# Reading an antibody interface on an archaeal thioredoxin-like protein

The antibody Fv studied here covers a mostly helical surface of an archaeal thioredoxin-like fold domain-containing protein, where methionine, leucine and tryptophan lie beside acidic and amide side chains. Every structure and outcome below is a computed view of the interface, and none comes from the bench.

Target sequence: MGDIVEHTIILFQIPGCCALTRGLANRNYSKILKKICKDAGIAFNDVDPMTVQDILMKLVQEQRPDVWQKVEQNGLSVIMDSFPVVVMDGKIISLGKFNEDDIRKQIFSVAK

Starting antibody: VH: QITLKESGPTLVKPTQTLTLTCTVSGFSLTEYNVHWIRQPPGKALEWLGVIWGSGRTTYNAAFMSRLTITKDNSKNQVVLTMNNMDPVDTATYYCARLEIRKFVFEYWGQGTLVTVSS VL: DIQMTQSPSSLSASVGDRVTITCKASQDIYLFLAWYQQKPGKAPKLLIYDASTRATGVPDRFSGSGYGTDFTFTISSLQPEDIATYFCQQYVKRPYTFGQGTKLEIK

This is the structural model for those sequences.
């Protein structure tokens, strides 16, 4: 029996510090990704970035050196302004600009 | 063991150029960034700038017209140069390194007090 | 630049007292807030980072809390060796900025 591959989507988003605006936006992204993942048969996780932020920083440093250079110049605000971050199987597929169609394409490319 | 130590003159006359050397041990200057921070007597700490592992620099805009940070990786030395010193620049000068996720100053030199007076 | 404002500027308390120091940022710094202890003639020592996480070897009596712009540092039971100046620092945006400090004395 060969390797068993199970795909996962992780949404990194800042927890709602203001229930009226930030919390509502976070729920919308989670709702969108939950539906896409359900349609694709892929596991979805919604993770508080404050519990795993060194993992996120390492992923950005390794996979988005262009963004990391801006972090070096301007600070961590560059990443904070780029939430929500979507990671599929350890690969960043959305950073700074949440595009549902692009994310859907990437998720379905591995659903087969 | 990670250490940083500042060295240089303790007295500088107004208009002169200050040169301080931070000698590091226990880590490579190609892998870690070194920051300069100063503390005027009885006042808050002020971040001056950083030299990155790559050799690039980022400076506090308030100082960038007269501040230069350089390094020699093989000698484990980081050098602060600040032109046109004034009595308000009297401070203890620290070099420091980030640790925990490269964002928090965990390792500090002992500091060196530089007095700027006639 | 992000302004960091501490309160109070000085504080006198007895051994065993609970001590609370606050730090306010002029804009959202999320959790990227550190607390330092500085004794006279010494370099600062990191106590708390990411608003609430104790650095290695820091006693349990030191704690921090907060998110966004309002942060609190607490010593649950003051000890004689805790005489120092305490200050906060934001590390979300350059230039890094520090609170003006709170000088803590024991009665």
């Amino acid at each position: 029996m060969g390797d068993i591959v199970e795909h996962t989507i992780i949404l990194f988003q800042i927890p709602g510090c203001c229930a009226l605006t930030r919390g509502l936006a976070n729920r919308n992204y989670s709702k969108i990704l939950k539906k896409i993942c359900k349609d694709a048969g892929i596991a979805f996780n919604d993770v508080d970035p404050m519990t795993v932020q060194d993992i996120l920083m390492k992923l950005v440093q390794e996979q988005r050196p262009d963004v990391w250079q801006k972090v070096e110049q301007n600070g961590l605000s560059v990443i904070m302004d780029s939430f929500p971050v979507v990671v599929m199987d350890g690969k960043i597929i959305s950073l700074g600009k949440f595009n549902e169609d692009d994310i859907r394409k990437q998720i379905f490319s591995v659903a087969k | 063991q990670i250490t940083l130590k500042e060295s240089g003159p303790t007295l500088v006359k107004p208009t002169q150029t200050l040169t301080l050397t931070c000698t590091v041990s226990g880590f490579s200057l190609t892998e870690y960034n070194v920051h300069w921070i100063r503390q005027p007597p009885g006042k808050a700490l002020e971040w001056l700038g950083v030299i990155w592992g790559s050799g690039r620099t980022t400076y506090n805009a308030a100082f960038m017209s007269r501040l230069t940070i350089t390094k020699d990786n093989s000698k484990n030395q980081v050098v602060l140069t600040m032109n046109n010193m004034d009595p308000v620049d009297t401070a203890t000068y620290y070099c420091a390194r980030l640790e925990i996720r490269k964002f928090v100053f965990e390792y500090w030199g002992q500091g060196t007090l530089v007095t700027v007076s006639s | 630049d992000i302004q960091m404002t501490q309160s109070p500027s000085s504080l006198s308390a007895s051994v065993g007292d609970r001590v609370t120091i606050t730090c306010k940022a002029s804009q959202d710094i999320y959790l990227f807030l550190a607390w330092y202890q500085q004794k006279p003639g010494k370099a600062p020592k990191l106590l708390i980072y990411d608003a609430s996480t104790r650095a290695t070897g820091v006693p349990d009596r030191f704690s921090g809390s907060g998110y966004g712009t309002d942060f609190t540092f607490t010593i649950s039971s003051l000890q004689p060796e805790d005489i120092a100046t305490y200050f906060c620092q934001q590390y979300v945006k350059r230039p890094y900025t520090f609170g003006q400090g709170t000088k803590l004395e024991i009665k």

Numbering runs sequentially along each chain. Antibody residues are marked heavy or light, and all others belong to the target.

## Light Y30G + L31G

Q: In CDR-L1, light Tyr30 rests against Ile14 and Met80, and light Leu31 against Met50. For binding, is a pair of glycines an upgrade or a downgrade?

A: A large predicted downgrade. No reliable binding arrangement emerges. Glycine removes both side chains and may loosen the loop, but neither mutation can be blamed alone.

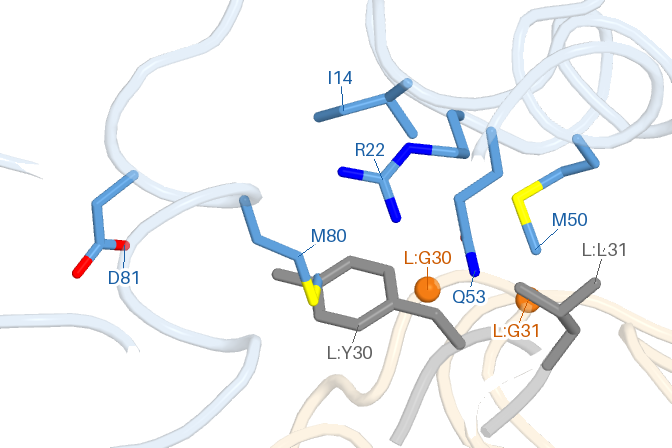
Light Y30G + L31G near Ile14, Met50 and Met80, with old side chains gray, new residues orange and target residues blue. Dashes in these pictures mark polar contacts in a single prediction; a bond that most other predictions lack is treated as absent in the text.

## Light Y30L + D50H

Q: Light Tyr30 touches Ile14 and Met80, while light Asp50 in CDR-L2 hydrogen-bonds to Gln53. With leucine and histidine in their places, is the design going to bind worse?

A: Yes, far worse by prediction. Its placement is uncertain. Histidine may fail to reproduce aspartate's hydrogen bond, though its effect is entangled with the leucine's.

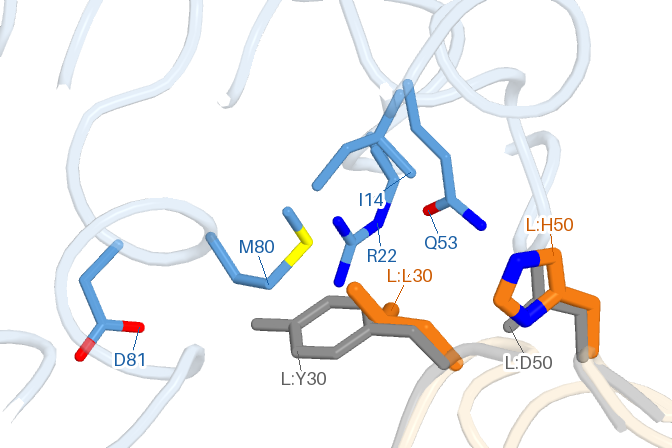
Light Y30L + D50H, laid onto the earlier design's pose, near Ile14, Gln53 and Met80.

## Heavy R56K + light Y30L

Q: Heavy Arg56 in CDR-H2 forms a salt bridge with Glu72. Would lysine there, with leucine replacing light Tyr30 beside Ile14 and Met80, disrupt binding?

A: Yes, modelled binding is severely disrupted. There are no trustworthy new contacts to inspect. Lysine keeps the charge but lacks arginine's forked hydrogen-bonding group; either that change or the leucine could be responsible.

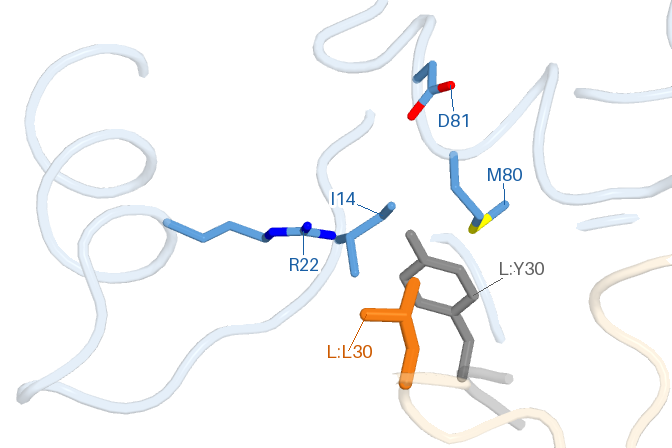
Light Y30L beside Ile14, Arg22, Met80 and Asp81.

## Light F32W

Q: Light Phe32 in CDR-L1 lies against Leu76 and Met80. Is tryptophan tolerated without loss of affinity?

A: No, predicted affinity is lost. The complex is poorly defined, but a reasonable inference is that the larger ring fits this hydrophobic patch less well.

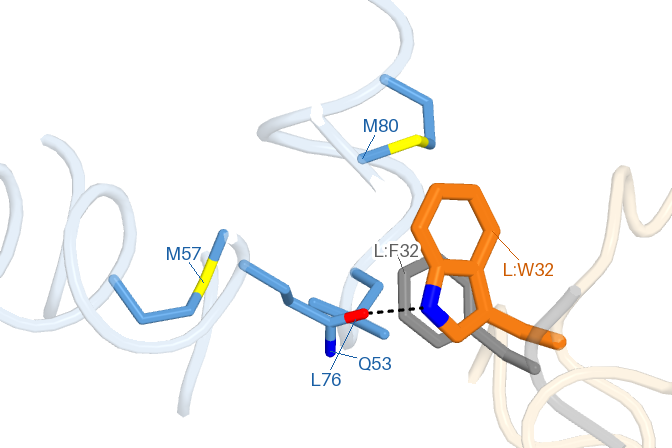
Light F32W among Gln53, Met57, Leu76 and Met80.

## Heavy W52R + F103I

Q: Heavy Trp52 in CDR-H2 leans on Glu72, and heavy Phe103 in CDR-H3 meets Met57, Trp68 and Leu76. Is changing them to arginine and isoleucine an upgrade or a downgrade?

A: A steep downgrade in computed binding. No dependable pose remains. Arginine might in principle pair with Glu72, but giving up both aromatic surfaces probably outweighs any such attraction.

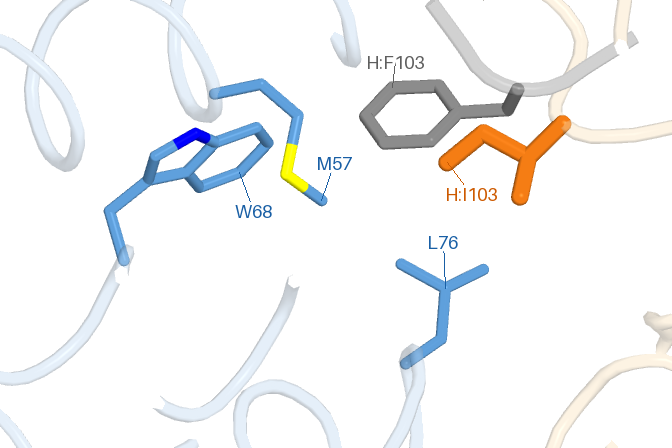
Heavy F103I beside Met57, Trp68 and Leu76.

## Light Y30F + K93S

Q: Light Tyr30, against Ile14 and Met80, loses its hydroxyl. Light Lys93 in CDR-L3, which only grazes Asn74, Gly75 and Ser77, becomes serine. Is this design going to bind worse?

A: Yes, it is expected to bind worse. The new geometry is unresolved, and the old contacts do not explain why such mild changes hurt.

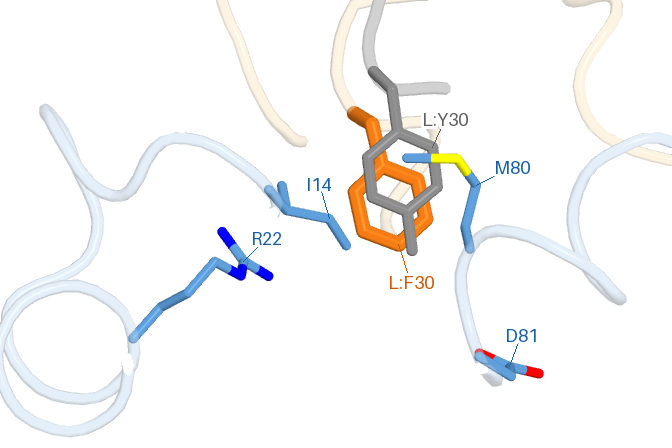
Light Y30F near Ile14, Arg22, Met80 and Asp81.

## Light F32M + V92W

Q: Light Phe32 covers Leu76 and Met80. Light Val92 in CDR-L3 nestles against Leu76 and Ser77, hydrogen-bonding to them backbone to backbone. Would methionine and tryptophan, respectively, disrupt binding?

A: Yes, predicted binding falls sharply. The antibody cannot be placed with confidence. A bulky tryptophan might disturb the backbone pairing just as the neighbouring patch loses its phenyl ring.

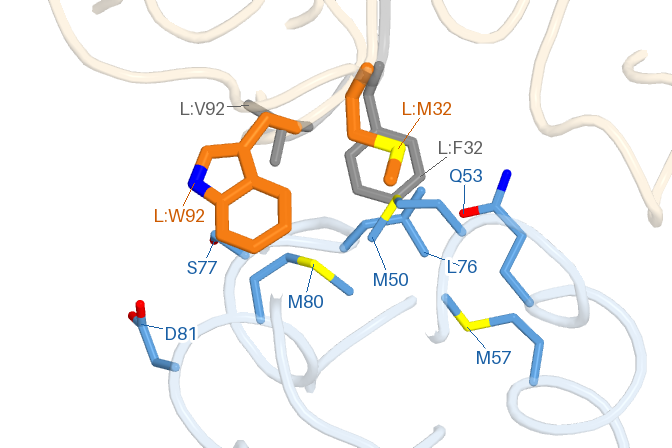
Light F32M + V92W, superimposed on the earlier design's pose, near Leu76, Ser77 and Met80.

## Light Y91V

Q: Light Tyr91 in CDR-L3 merely brushes Leu76. Is valine tolerated without loss of affinity?

A: No, computed affinity drops. No clear pose results, and so faint a contact hardly explains the loss. The ring may instead support the antibody's own loops.

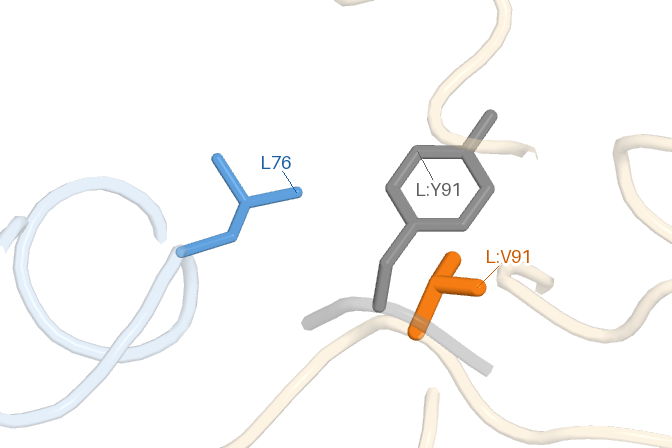
Light Y91V beside Leu76.

## Heavy F103M + light F32W

Q: Heavy Phe103 contacts Met57, Trp68 and Leu76, and light Phe32 contacts Leu76 and Met80. Is making them methionine and tryptophan an upgrade or a downgrade?

A: A major downgrade in modelled binding. The new contacts are uncertain. Light F32W alone costs less, which suggests that removing the heavy-chain ring adds to the damage.

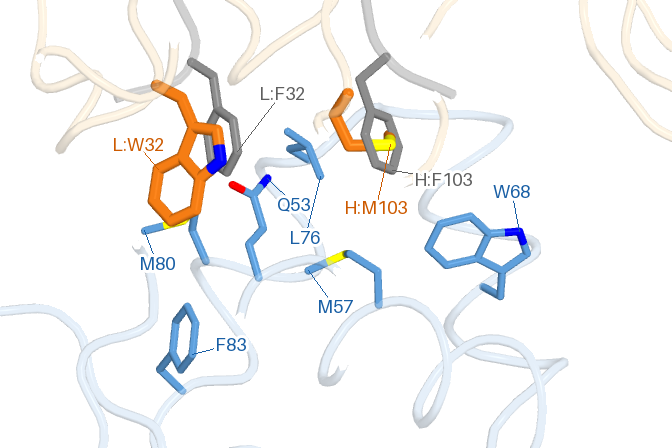
Heavy F103M + light F32W around Met57, Trp68, Leu76 and Met80.

## Light F32M

Q: If the only change is methionine for light Phe32, over Leu76 and Met80, is the design going to bind worse?

A: Yes, worse in the prediction, so the start remains the best design so far. The pose is again unreliable. Since a flexible chain and a larger ring both lose, phenylalanine's shape seems to matter beyond its hydrophobicity.

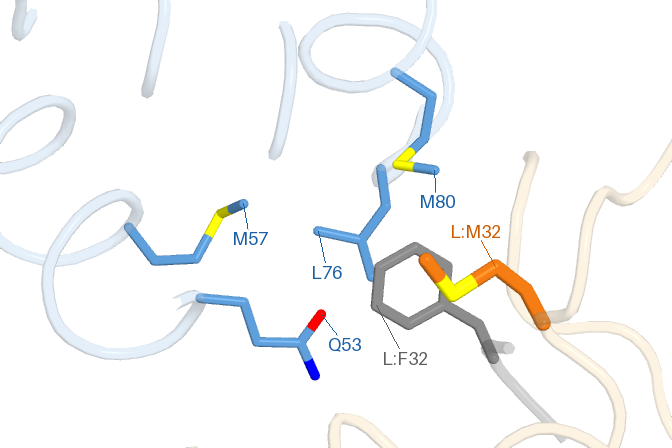
Light F32M among Gln53, Met57, Leu76 and Met80.

## Light R94I

Q: Light Arg94 in CDR-L3 hydrogen-bonds to the backbone of Glu72, lies against Asn74 and pairs with its backbone. Would isoleucine disrupt binding?

A: No, it enhances predicted binding and is carried forward. Light Ile94 keeps the backbone bond and touches Gln73, Asn74 and Gly75, while the backbone of heavy Thr57 gains a hydrogen bond to Gln73. Removing arginine's broad tip may let both chains settle around this stretch.

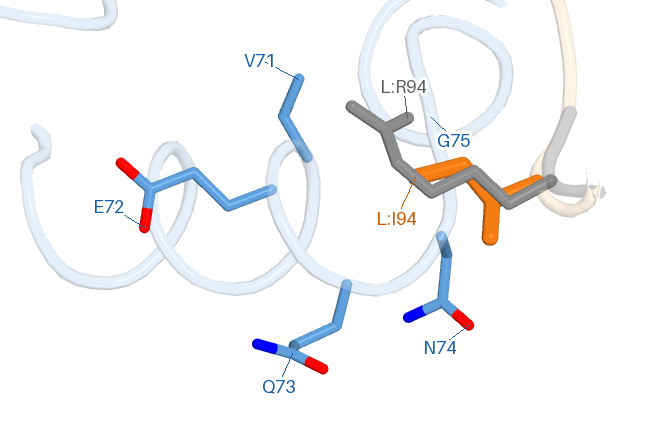
Light R94I beside the target stretch from Val71 to Gly75.

## Heavy T58S + light I94M

Q: Heavy Thr58 in CDR-H2 hydrogen-bonds to the Glu72 backbone and to Gln73, which it also lies against. Light Ile94 spans Gln73 to Gly75. Are serine and methionine, respectively, tolerated without loss of affinity?

A: Yes, with expected affinity about unchanged, though the pair is not kept. Heavy Ser58 bonds to the Gln73 backbone, heavy Trp52 gains a bond to the Glu72 backbone, and light Met94 holds on to Asn74. The rearranged bonds may offset those lost.

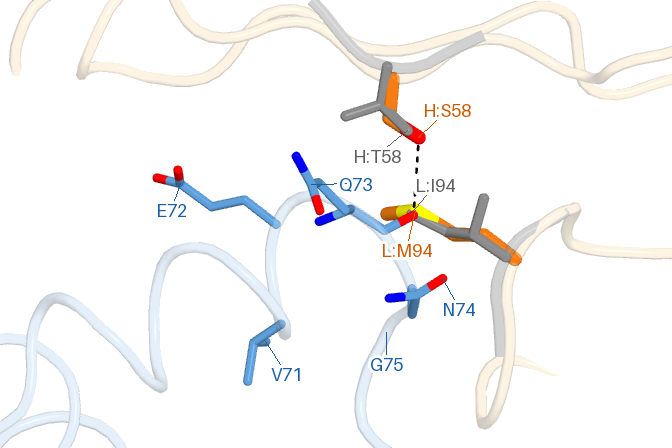
Heavy T58S + light I94M near Glu72, Gln73 and Asn74.

## Heavy E106D + light V92L

Q: Heavy Glu106 in CDR-H3 has no lasting contact with the target, whereas light Val92 touches and pairs backbones with Leu76 and Ser77. Are aspartate and leucine an upgrade or a downgrade?

A: A predicted upgrade, and both join light R94I in the best design so far. Light Leu92 keeps the same partners, and heavy Asp106 gains none. Leucine may fill the space better, but the contacts neither explain the gain nor assign it to one mutation.

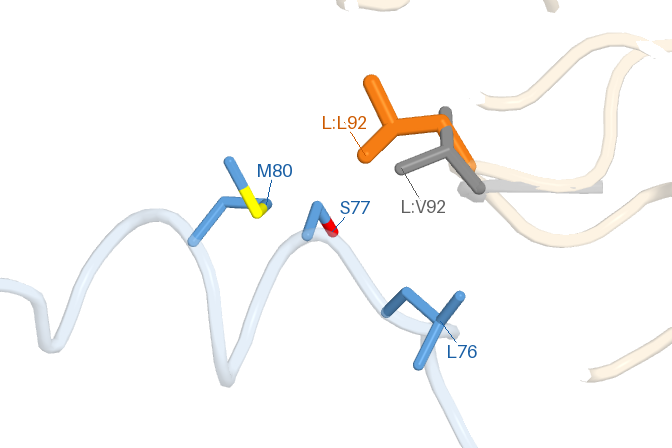
Light V92L beside Leu76, Ser77 and Met80.

## Heavy L98T + V104Y

Q: Neither heavy Leu98 nor heavy Val104 in CDR-H3 steadily touches the target. With threonine and tyrosine there, is the design going to bind worse?

A: No, it is predicted to bind better, and both mutations are kept. Neither new residue engages the target, but heavy Arg101 now reaches Trp68 and Gln61, hydrogen-bonding to the latter. Meanwhile heavy Phe103 lets go of Val71, and light Ile94 of Gly75. The pair probably acts by reshaping the loop.

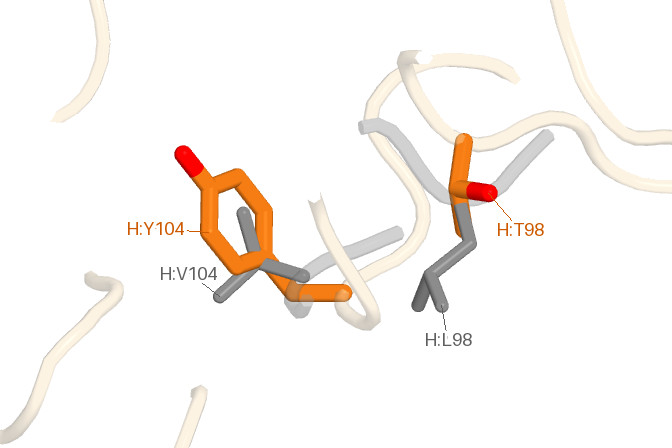
Heavy L98T + V104Y, with no target residue close enough to be drawn.

## Light I94K

Q: Light Ile94 now rests on Asn74 and pairs with its backbone. Would lysine disrupt binding?

A: No, modelled binding looks undisturbed, and isoleucine stays. Light Lys94 retains the Asn74 contacts, touches Gln73 and bonds to its backbone, while heavy Phe103 trades Trp68 for Val71. Positive charge alone therefore seems an unlikely explanation for arginine's poorer showing.

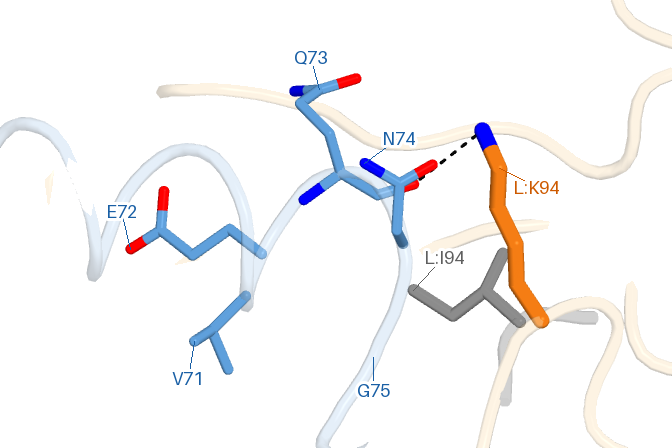
Light I94K near Glu72, Gln73, Asn74 and Gly75.

## Light Y30A

Q: Light Tyr30 now leans only on Met80. Is alanine tolerated without loss of affinity?

A: Yes, computed affinity is about the same, and the mutation is not adopted. Light Ala30 scarcely reaches Met80, so the ring appears dispensable here. The earlier losses involving this position may reflect the accompanying mutations or the different background.

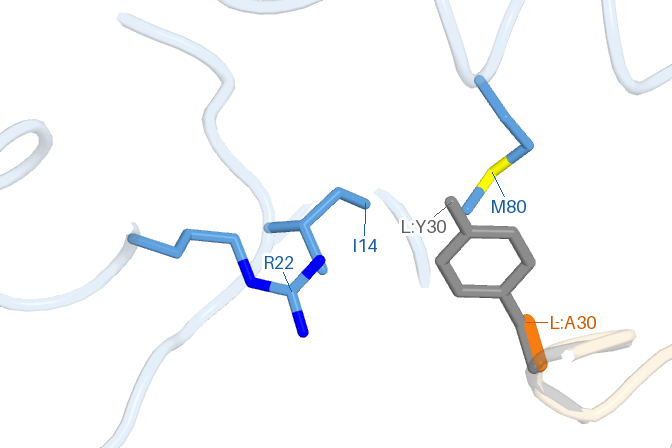
Light Y30A near Ile14, Arg22 and Met80.

## What this target wants from a binder

The best design overall carries heavy L98T + V104Y + E106D and light V92L + R94I. Its interface is confidently modelled, and its predicted binding is far better than the start's.

Final antibody: VH: QITLKESGPTLVKPTQTLTLTCTVSGFSLTEYNVHWIRQPPGKALEWLGVIWGSGRTTYNAAFMSRLTITKDNSKNQVVLTMNNMDPVDTATYYCARTEIRKFYFDYWGQGTLVTVSS VL: DIQMTQSPSSLSASVGDRVTITCKASQDIYLFLAWYQQKPGKAPKLLIYDASTRATGVPDRFSGSGYGTDFTFTISSLQPEDIATYFCQQYLKIPYTFGQGTKLEIK

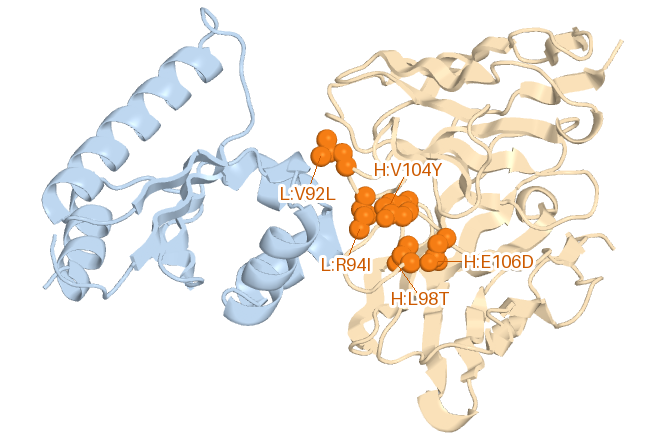
The whole final complex, with the target pale blue, the antibody pale orange and side chains that differ from the start as orange spheres.

The predictions favor well-fitted hydrophobic side chains over Met50, Trp68, Leu76 and Met80. Light Phe32 has the clearest support, joined by heavy Phe103, light Leu31 and light Leu92. Alongside them, light positions 92 and 94 pair backbones with Leu76, Ser77 and Asn74. At light 94, isoleucine is favored over arginine, and lysine or methionine appears acceptable.

Around this patch, the favored design meets polar residues with polar partners: heavy Arg56 with Glu72, heavy Thr58 with Gln73, heavy Arg101 with Asp54 and Gln61, and light Asp50 with Gln53. Heavy Trp52 adds a broad surface against Glu72, and CDR-H3 residues that make no steady contact can still help.

The predictions argue against tryptophan or methionine at light 32, valine at light 91, and replacing several contacting aromatics at once. Light position 30 looks more forgiving, at least in the final design.